Engineer: What is the target, and where does the binder sit?

Analyst: It is a VapC family toxin from a type II toxin-antitoxin system of a Spirochaetaceae bacterium. The site is mostly helices and loops, with hydrophobic side chains and several arginines.

Engineer: The target sequence is MVGRRPRLPDAPELRVGRGAVSLLLDTHAALWLVQGDSRLGNAARTRIERAPRSELFISDLLMLELAMLIKKGRVTVKAEPTAFLDRLARCFQVVPLDSTIAVRAMDLPLPDGDPFDRVFVATALGLDAELVTRDGAIRDSGLVTVVW

The starting binder, 73 residues long, is MSEAEKVLEAALKEGREALKEGLDLELAIKFGNFSATHMWVNFVSDPDDKEGLKELKKKFKEKLKEIAKELEQ

Structure prediction before any mutation:
């Protein structure tokens, strides 16, 4: 099924060059965005800030990956994890994993891609979105346009 | 109310909700800053006015600190 982005009137008629392209954020991009962390790339930050909320996406698997990173001590948040994840998810349009995305993810020619990376790329392709990631292997794969 | 005041009020709503949900002040400021920046860029007549946004974020932080003190009661 070819995905269609809903057109939602959530702002005055779009300013030229603003909010025209959907963005899907990977886990670290979403985390660093909401924390105001300088590790988020400058081009990515500008693009995200200019996009309407209706064009900013995360996969629902992002929340699982972030929960795993918190459990492993790789990420520390000063909040109960469920409260943090709920607040973070409200910043974006959340895309659920479905059968089309799942099959596409496993069919991707993405060497060494873990399941999260595969789902993020597959989700972005279904949305015709650009992927916000620092991952060089994803960028070098050419499978999706990368913003950082 | 002005555009800047609308953005400030929305950021304060987000920050207050974050505090009530158990996020600490530092994290509540970060979520409110994201909301404020995003609304500023998308809804304010001159979104490239960086000094205006900086002043708004300063007011937001100061007011949210006051709210956090009130909530500690």
């Amino acid at each position: 099924m070819v995905g269609r982005r809903p057109r939602l009137p959530d702002a005055p008629e779009l300013r030229v060059g603003r909010g025209a392209v959907s963005l899907l954020l990977d886990t670290h991009a979403a985390l660093w965005l909401v924390q105001g962390d300088s590790r988020l790339g400058n081009a990515a930050r500008t693009r995200i800030e200019r996009a309407p909320r209706s064009e900013l996406f995360i996969s629902d698997l992002l929340m699982l990956e972030l929960a795993m990173l918190i459990k492993k001590g790789r990420v520390t948040v000063k909040a109960e994890p469920t409260a943090f994840l709920d607040r973070l998810a409200r910043c974006f349009q959340v895309v659920p994993l479905d059968s089309t995305i799942a099959v596409r993810a496993m069919d991707l020619p993405l060497p060494d891609g873990d399941p999260f990376d595969r789902v993020f790329v597959a989700t972005a392709l279904g949305l015709d979105a650009e992927l916000v990631t620092r991952d060089g292997a994803i960028r070098d794969s050419g499978l999706v346009t990368v913003v950082w | 109310m002005s555009e800047a005041e609308k953005v400030l009020e929305a950021a304060l709503k987000e920050g207050r909700e974050a505090l009530k949900e158990g996020l600490d002040l530092e994290l509540a400021i970060k979520f409110g800053n994201f909301s404020a920046t995003h609304m500023w860029v998308n809804f304010v007549s001159d979104p490239d006015d960086k000094e205006g946004l900086k002043e708004l974020k300063k007011k937001f932080k100061e007011k949210l600190k006051e709210i956090a003190k009130e909530l500690e009661q």

What are the answers based on?

Analyst: All structures and outcomes are computed, not measured by experiment. Each design mutates the best binder so far, the parent, and is compared with it.

Engineer: Does His38Leu, in the binder's second helix, enhance binding?

Analyst: No, it greatly reduces predicted binding. His38 lies against target Glu49, Pro52 and Arg53 and hydrogen-bonds to the backbone of Ala51. With leucine, no reliable complex emerges, perhaps because its side chain cannot form that bond.

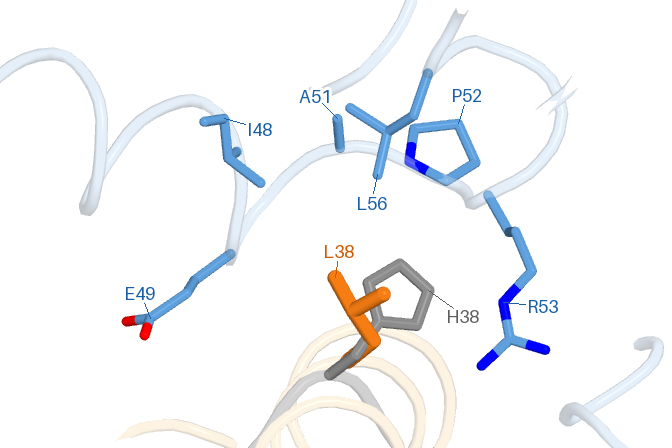
His38Leu near target Glu49, Ala51, Pro52 and Arg53, with the old side chain gray, the new one orange and target residues blue. Here and below, any dashes link polar atoms that lie close in one sampled model; a bond that most other predictions lack is treated as absent in the text.

Engineer: Does Phe31Tyr, in the same helix, make a better or a worse binder?

Analyst: A far worse one, as modelled. Phe31 nestles among target Val34, Phe84, Arg87, Leu88 and Cys91, while the tyrosine design has no dependable placement. This largely hydrophobic patch probably accommodates a hydroxyl poorly.

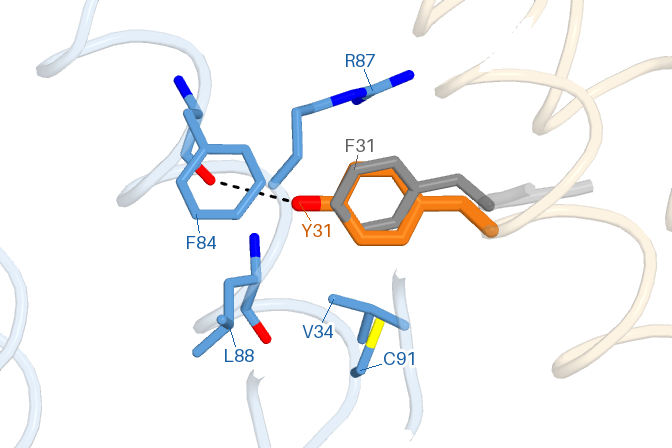
Phe31Tyr among target Val34, Phe84, Arg87, Leu88 and Cys91.

Engineer: Does His38Gln sacrifice binding strength?

Analyst: No, predicted strength improves, and this becomes the parent. Histidine bonds to the backbone of target Ala51 alone, whereas glutamine reaches those of Ile48, Glu49 and Ala51. Its flexible amide, both donor and acceptor, seems well suited to exposed backbone. Binder Phe34 also gains contact with target Ile48.

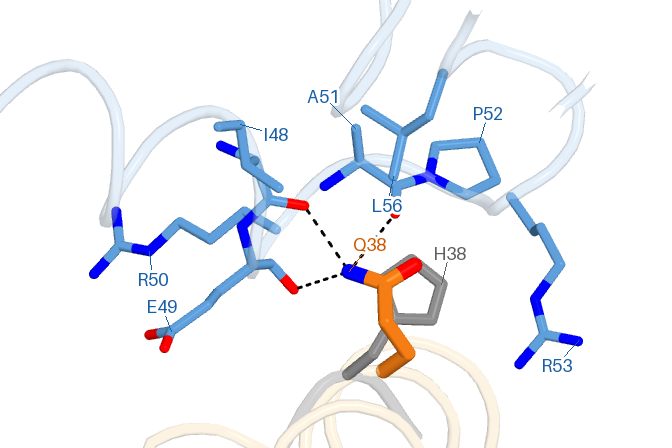
His38Gln beside target Ile48, Glu49 and Ala51.

Engineer: Does Phe31Leu enhance binding?

Analyst: No, it reduces predicted binding. Of the ring's target neighbours, leucine keeps only Val34. The binder shifts, and its Gln38 loses the bond to target Ala51. Leucine is apparently too small to fill the patch.

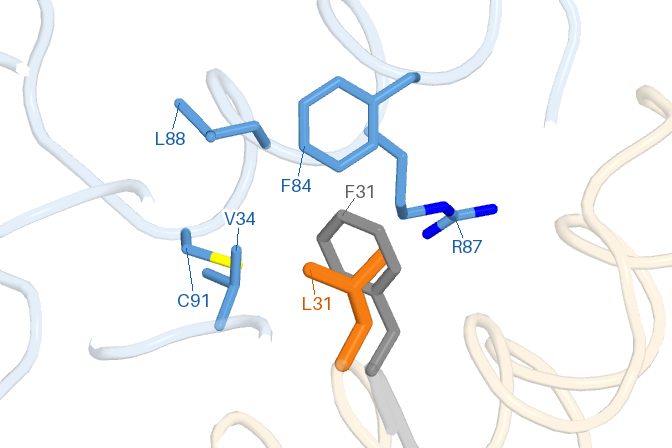
Phe31Leu with target Val34, Phe84, Arg87, Leu88 and Cys91.

Engineer: Is the binder better or worse with Val41Tyr, further along that helix?

Analyst: Far better in the prediction, so it is the new parent. Both residues rest against target Arg50, but a ring offers arginine a broader face. Hydrogen bonds also appear from binder Ser35 and Gln38 to target Arg53, and from binder Asn42 to the target's Ala51 backbone, and these may contribute.

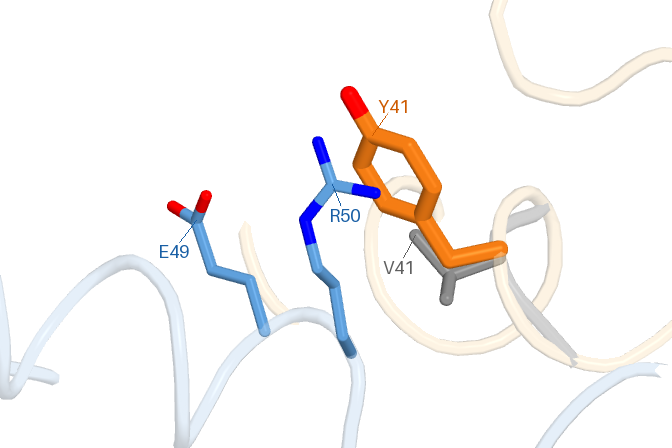
Val41Tyr near target Glu49 and Arg50, with the old binder laid onto the new pose.

Engineer: Does Ser35Val, mid-helix, sacrifice strength?

Analyst: Yes, predicted strength drops. Serine hydrogen-bonds to target Arg53, while valine makes no lasting contact. The missing hydroxyl could matter, as could a branched side chain that is less comfortable in a helix.

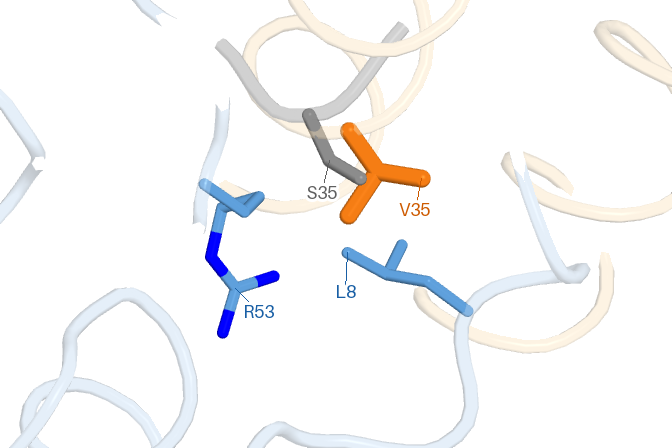
Ser35Val with target Leu8 and Arg53.

Engineer: Does Glu21Lys, in the first helix, enhance binding?

Analyst: No, predicted binding is essentially unaltered, and the parent stays. Glu21 forms salt bridges with target Arg87 and Arg90, while lysine only grazes Ala83. New bridges from binder Glu14 to target Arg87 and binder Glu26 to target Lys78 may compensate.

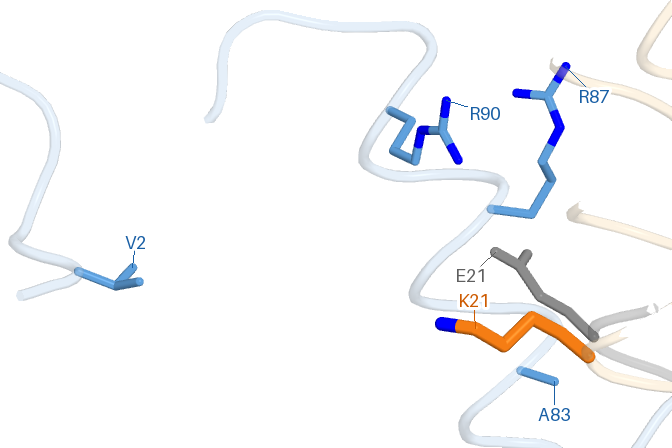
Glu21Lys near target Ala83, Arg87 and Arg90.

Engineer: Do Glu21Thr and Tyr41Phe together make it better or worse?

Analyst: Neither; it is expected to stay comparable, and neither mutation is kept. Threonine gives up the salt bridges and just brushes target Ala83 and Arg87. Phenylalanine lies against target Arg50 as tyrosine does, suggesting the ring matters more than the hydroxyl, though the pairing leaves that uncertain.

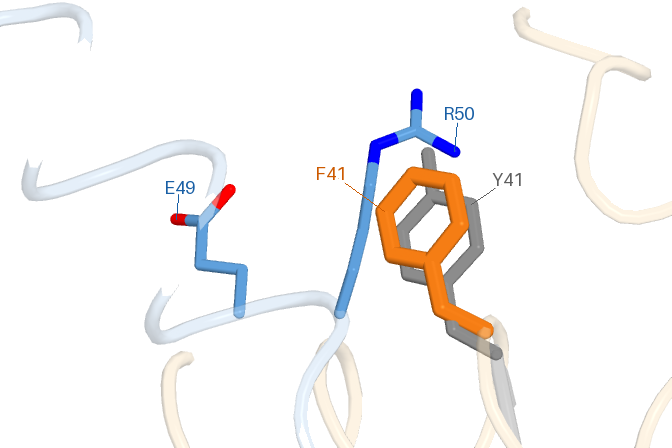
Tyr41Phe beside target Glu49 and Arg50.

Engineer: Do Lys30Gln and Phe43Glu, both in the second helix, sacrifice strength?

Analyst: No, computed strength improves, and both enter the parent. Lys30 touches target Gln35 and bonds to its backbone; glutamine lacks that bond but lies against both Gln35 and Gly36. Binder position 43 has no steady contact before or after. Binder Glu14 and Glu17 gain bridges to target Arg87, while Ser35 loses its bond to Arg53, so that bond seems dispensable. A more negative binder may suit this arginine-rich site, but neither mutation can be credited alone.

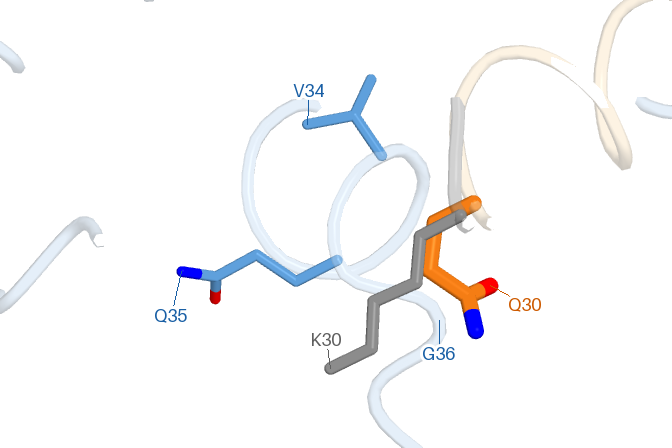
Lys30Gln near target Val34, Gln35 and Gly36.

Engineer: Does Glu14Tyr, in the first helix, enhance binding?

Analyst: No, modelled binding weakens. A salt bridge with target Arg87 becomes simple packing against it, which suggests that charge serves better than a ring here.

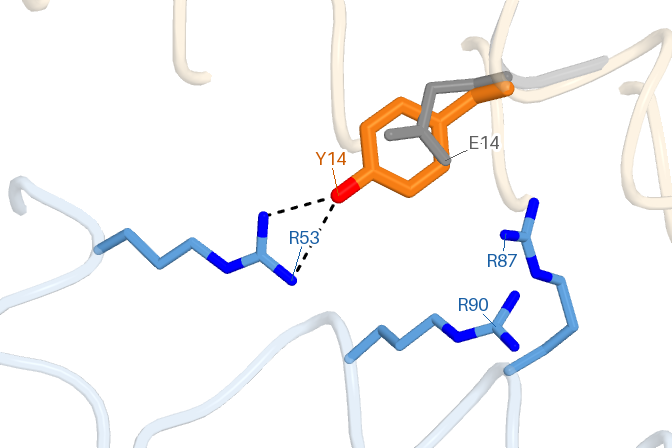
Glu14Tyr with target Arg53, Arg87 and Arg90.

Engineer: Better or worse with Glu14Asp and Phe31Tyr combined?

Analyst: Worse, by prediction. Aspartate keeps the bridge to target Arg87, though binder Glu17 loses its own. Tyrosine now finds a place, bonding to the backbone of target Leu88, but loses the contact with Phe84. Its earlier result makes it the likelier cause, though this design cannot separate the two.

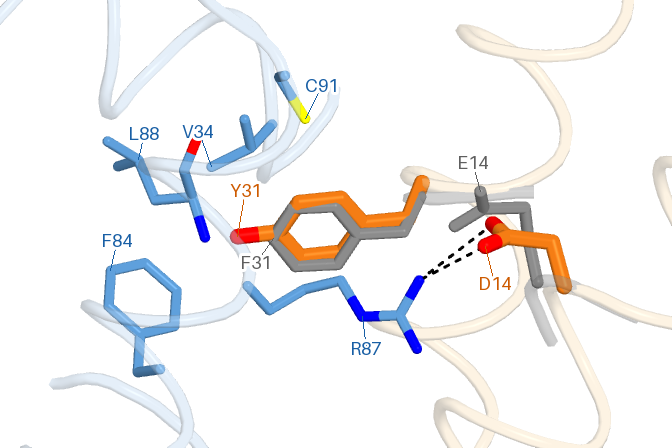
The Phe31Tyr and Glu14Asp design, around target Val34, Phe84, Arg87, Leu88 and Cys91.

Engineer: Do Glu21Met and Gln38Met sacrifice strength?

Analyst: Yes, the predicted loss is large. Met21 touches target Arg87 without the former salt bridges. Met38 trades backbone bonds to target Ile48 and Ala51 for packing against Arg53 and Leu56. Since binder position 21 tolerates other replacements, losing the glutamine is the more plausible cause.

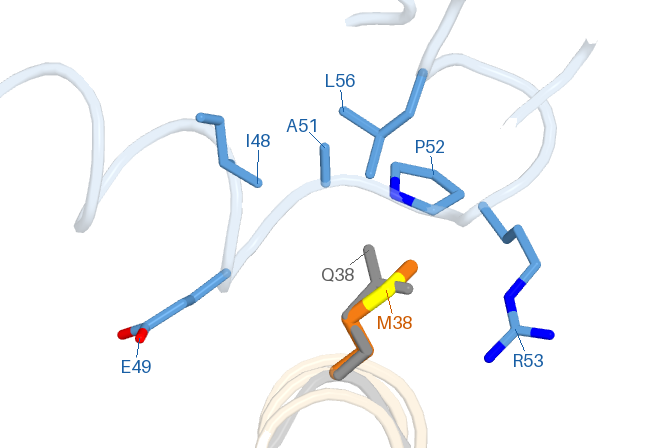
Gln38Met near target Ile48, Ala51, Arg53 and Leu56.

Engineer: Does Gln38Tyr enhance binding?

Analyst: No, it sharply reduces computed binding. The ring leans on target Pro52 and Arg53 without glutamine's backbone bonds, and binder Asn42 loses its bonds to the backbone of target Arg50 and Ala51. Bulk seems to disrupt the whole polar network.

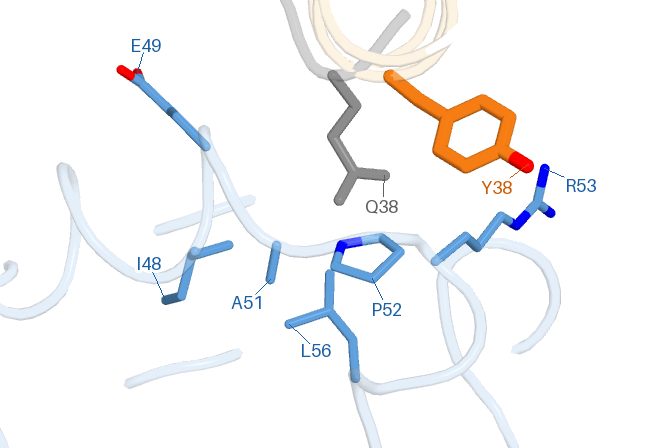
Gln38Tyr near target Ile48, Ala51, Pro52 and Arg53.

Engineer: Do Ala18Glu and Glu21His, in the first helix, make it better or worse?

Analyst: Much worse, as predicted. Ala18 scarcely reaches target Arg87, and Glu18 forms a salt bridge with it. But His21 has no steady contact, binder Glu17 loses its bridge, and binder Leu23 leaves target Ala79 and Ala83. Crowding near Arg87 is possible, though neither mutation is isolated.

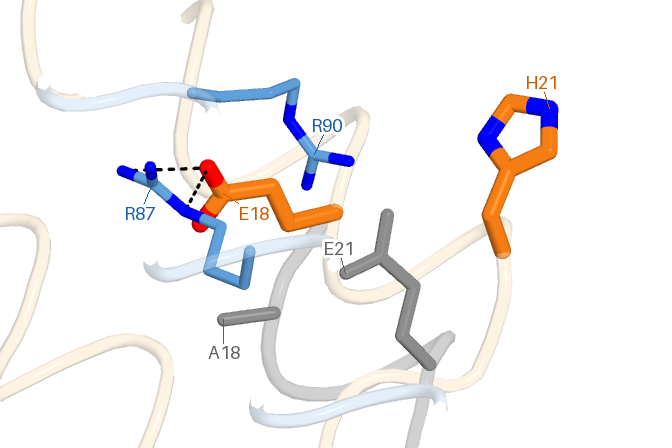
Ala18Glu and Glu21His beside target Arg87 and Arg90.

Engineer: Do Glu17Asp and Gln30Asn sacrifice strength?

Analyst: No, predicted strength is preserved, and the parent is unchanged. The shorter Asp17 loses the bridge to target Arg87 and hardly reaches it. Asn30 gives up target Gly36 but still touches Gln35 and bonds to its backbone. These changes may be minor, or may cancel.

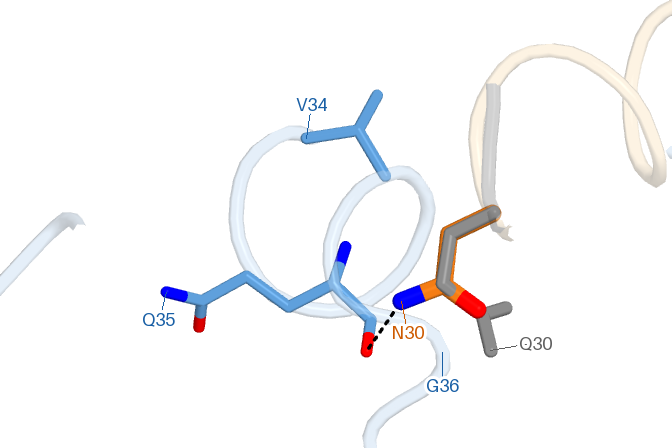
Gln30Asn near target Val34, Gln35 and Gly36.

Engineer: Does Asp24Trp, in the loop between the helices, enhance binding?

Analyst: No, predicted binding falls steeply. Asp24 sits against target Lys78, and their backbones share a hydrogen bond. The tryptophan design yields no trustworthy complex. Its bulk may disturb the loop, but contacts cannot confirm that.

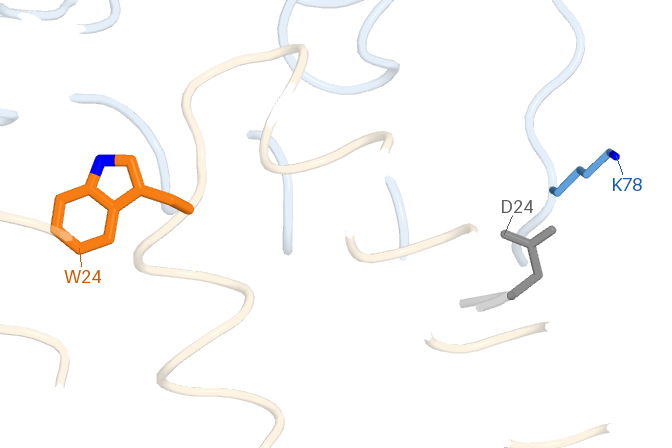
Asp24Trp by target Lys78, with the variant laid onto the earlier design's pose.

Engineer: Better or worse with Leu23Ile, in the same loop?

Analyst: Neither; the prediction stays comparable, and the mutation is not kept. Leucine packs against target Ala79, Ala83 and Arg87, while isoleucine only skims Lys78, Ala79 and Ala83. Binder Glu14 and Glu17 also lose their bridges to Arg87. The contacts do not explain why this costs so little.

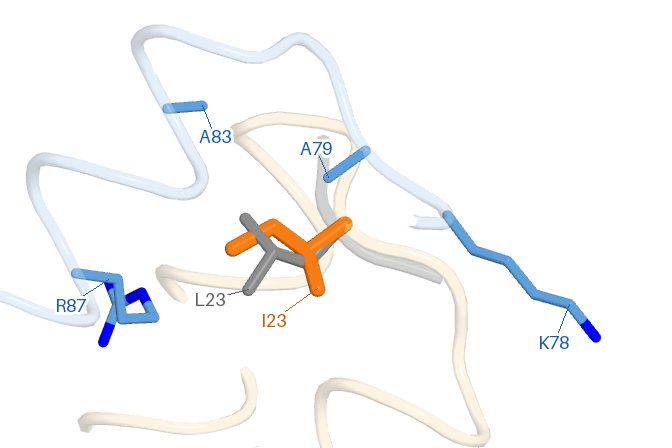
Leu23Ile with target Lys78, Ala79, Ala83 and Arg87.

Engineer: Which design is best overall?

Analyst: The one carrying Lys30Gln, His38Gln, Val41Tyr and Phe43Glu. It has a confidently modelled interface and is predicted to bind far better than the start. Its sequence is MSEAEKVLEAALKEGREALKEGLDLELAIQFGNFSATQMWYNEVSDPDDKEGLKELKKKFKEKLKEIAKELEQ

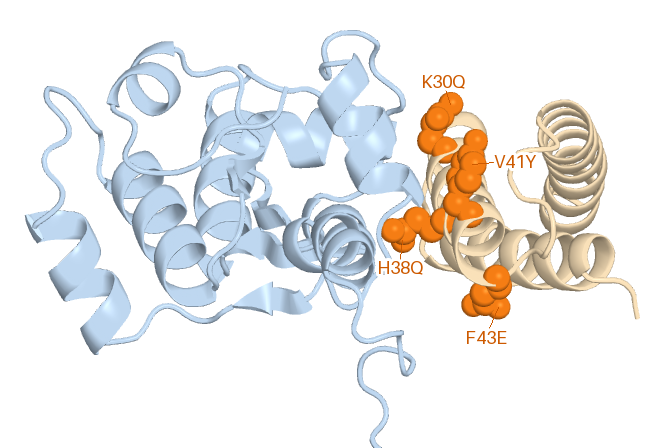
The final complex, with the target pale blue, the binder pale orange and side chains that differ from the start as orange spheres.

Engineer: What does this target want from a binder?

Analyst: The predictions favor three features along the binder's second helix. Phenylalanine at 31 fills the patch around target Val34, Phe84 and Leu88. Glutamine at 38, supported by Asn42, hydrogen-bonds to the target backbone from Ile48 to Ala51. An aromatic ring at 41 lies against target Arg50.

Around these, they favor binder Ser35 over valine, an acid at 14 facing target Arg87, and Asp24 beside target Lys78. Binder Gln30 and Glu43 are supported only as a pair. Binder positions 17, 21 and 23 look more tolerant, so a salt bridge in a model need not be essential.

They disfavor leucine or tyrosine at binder position 31, hydrophobic or bulky replacements at 38, tryptophan at 24, and Glu18 combined with His21.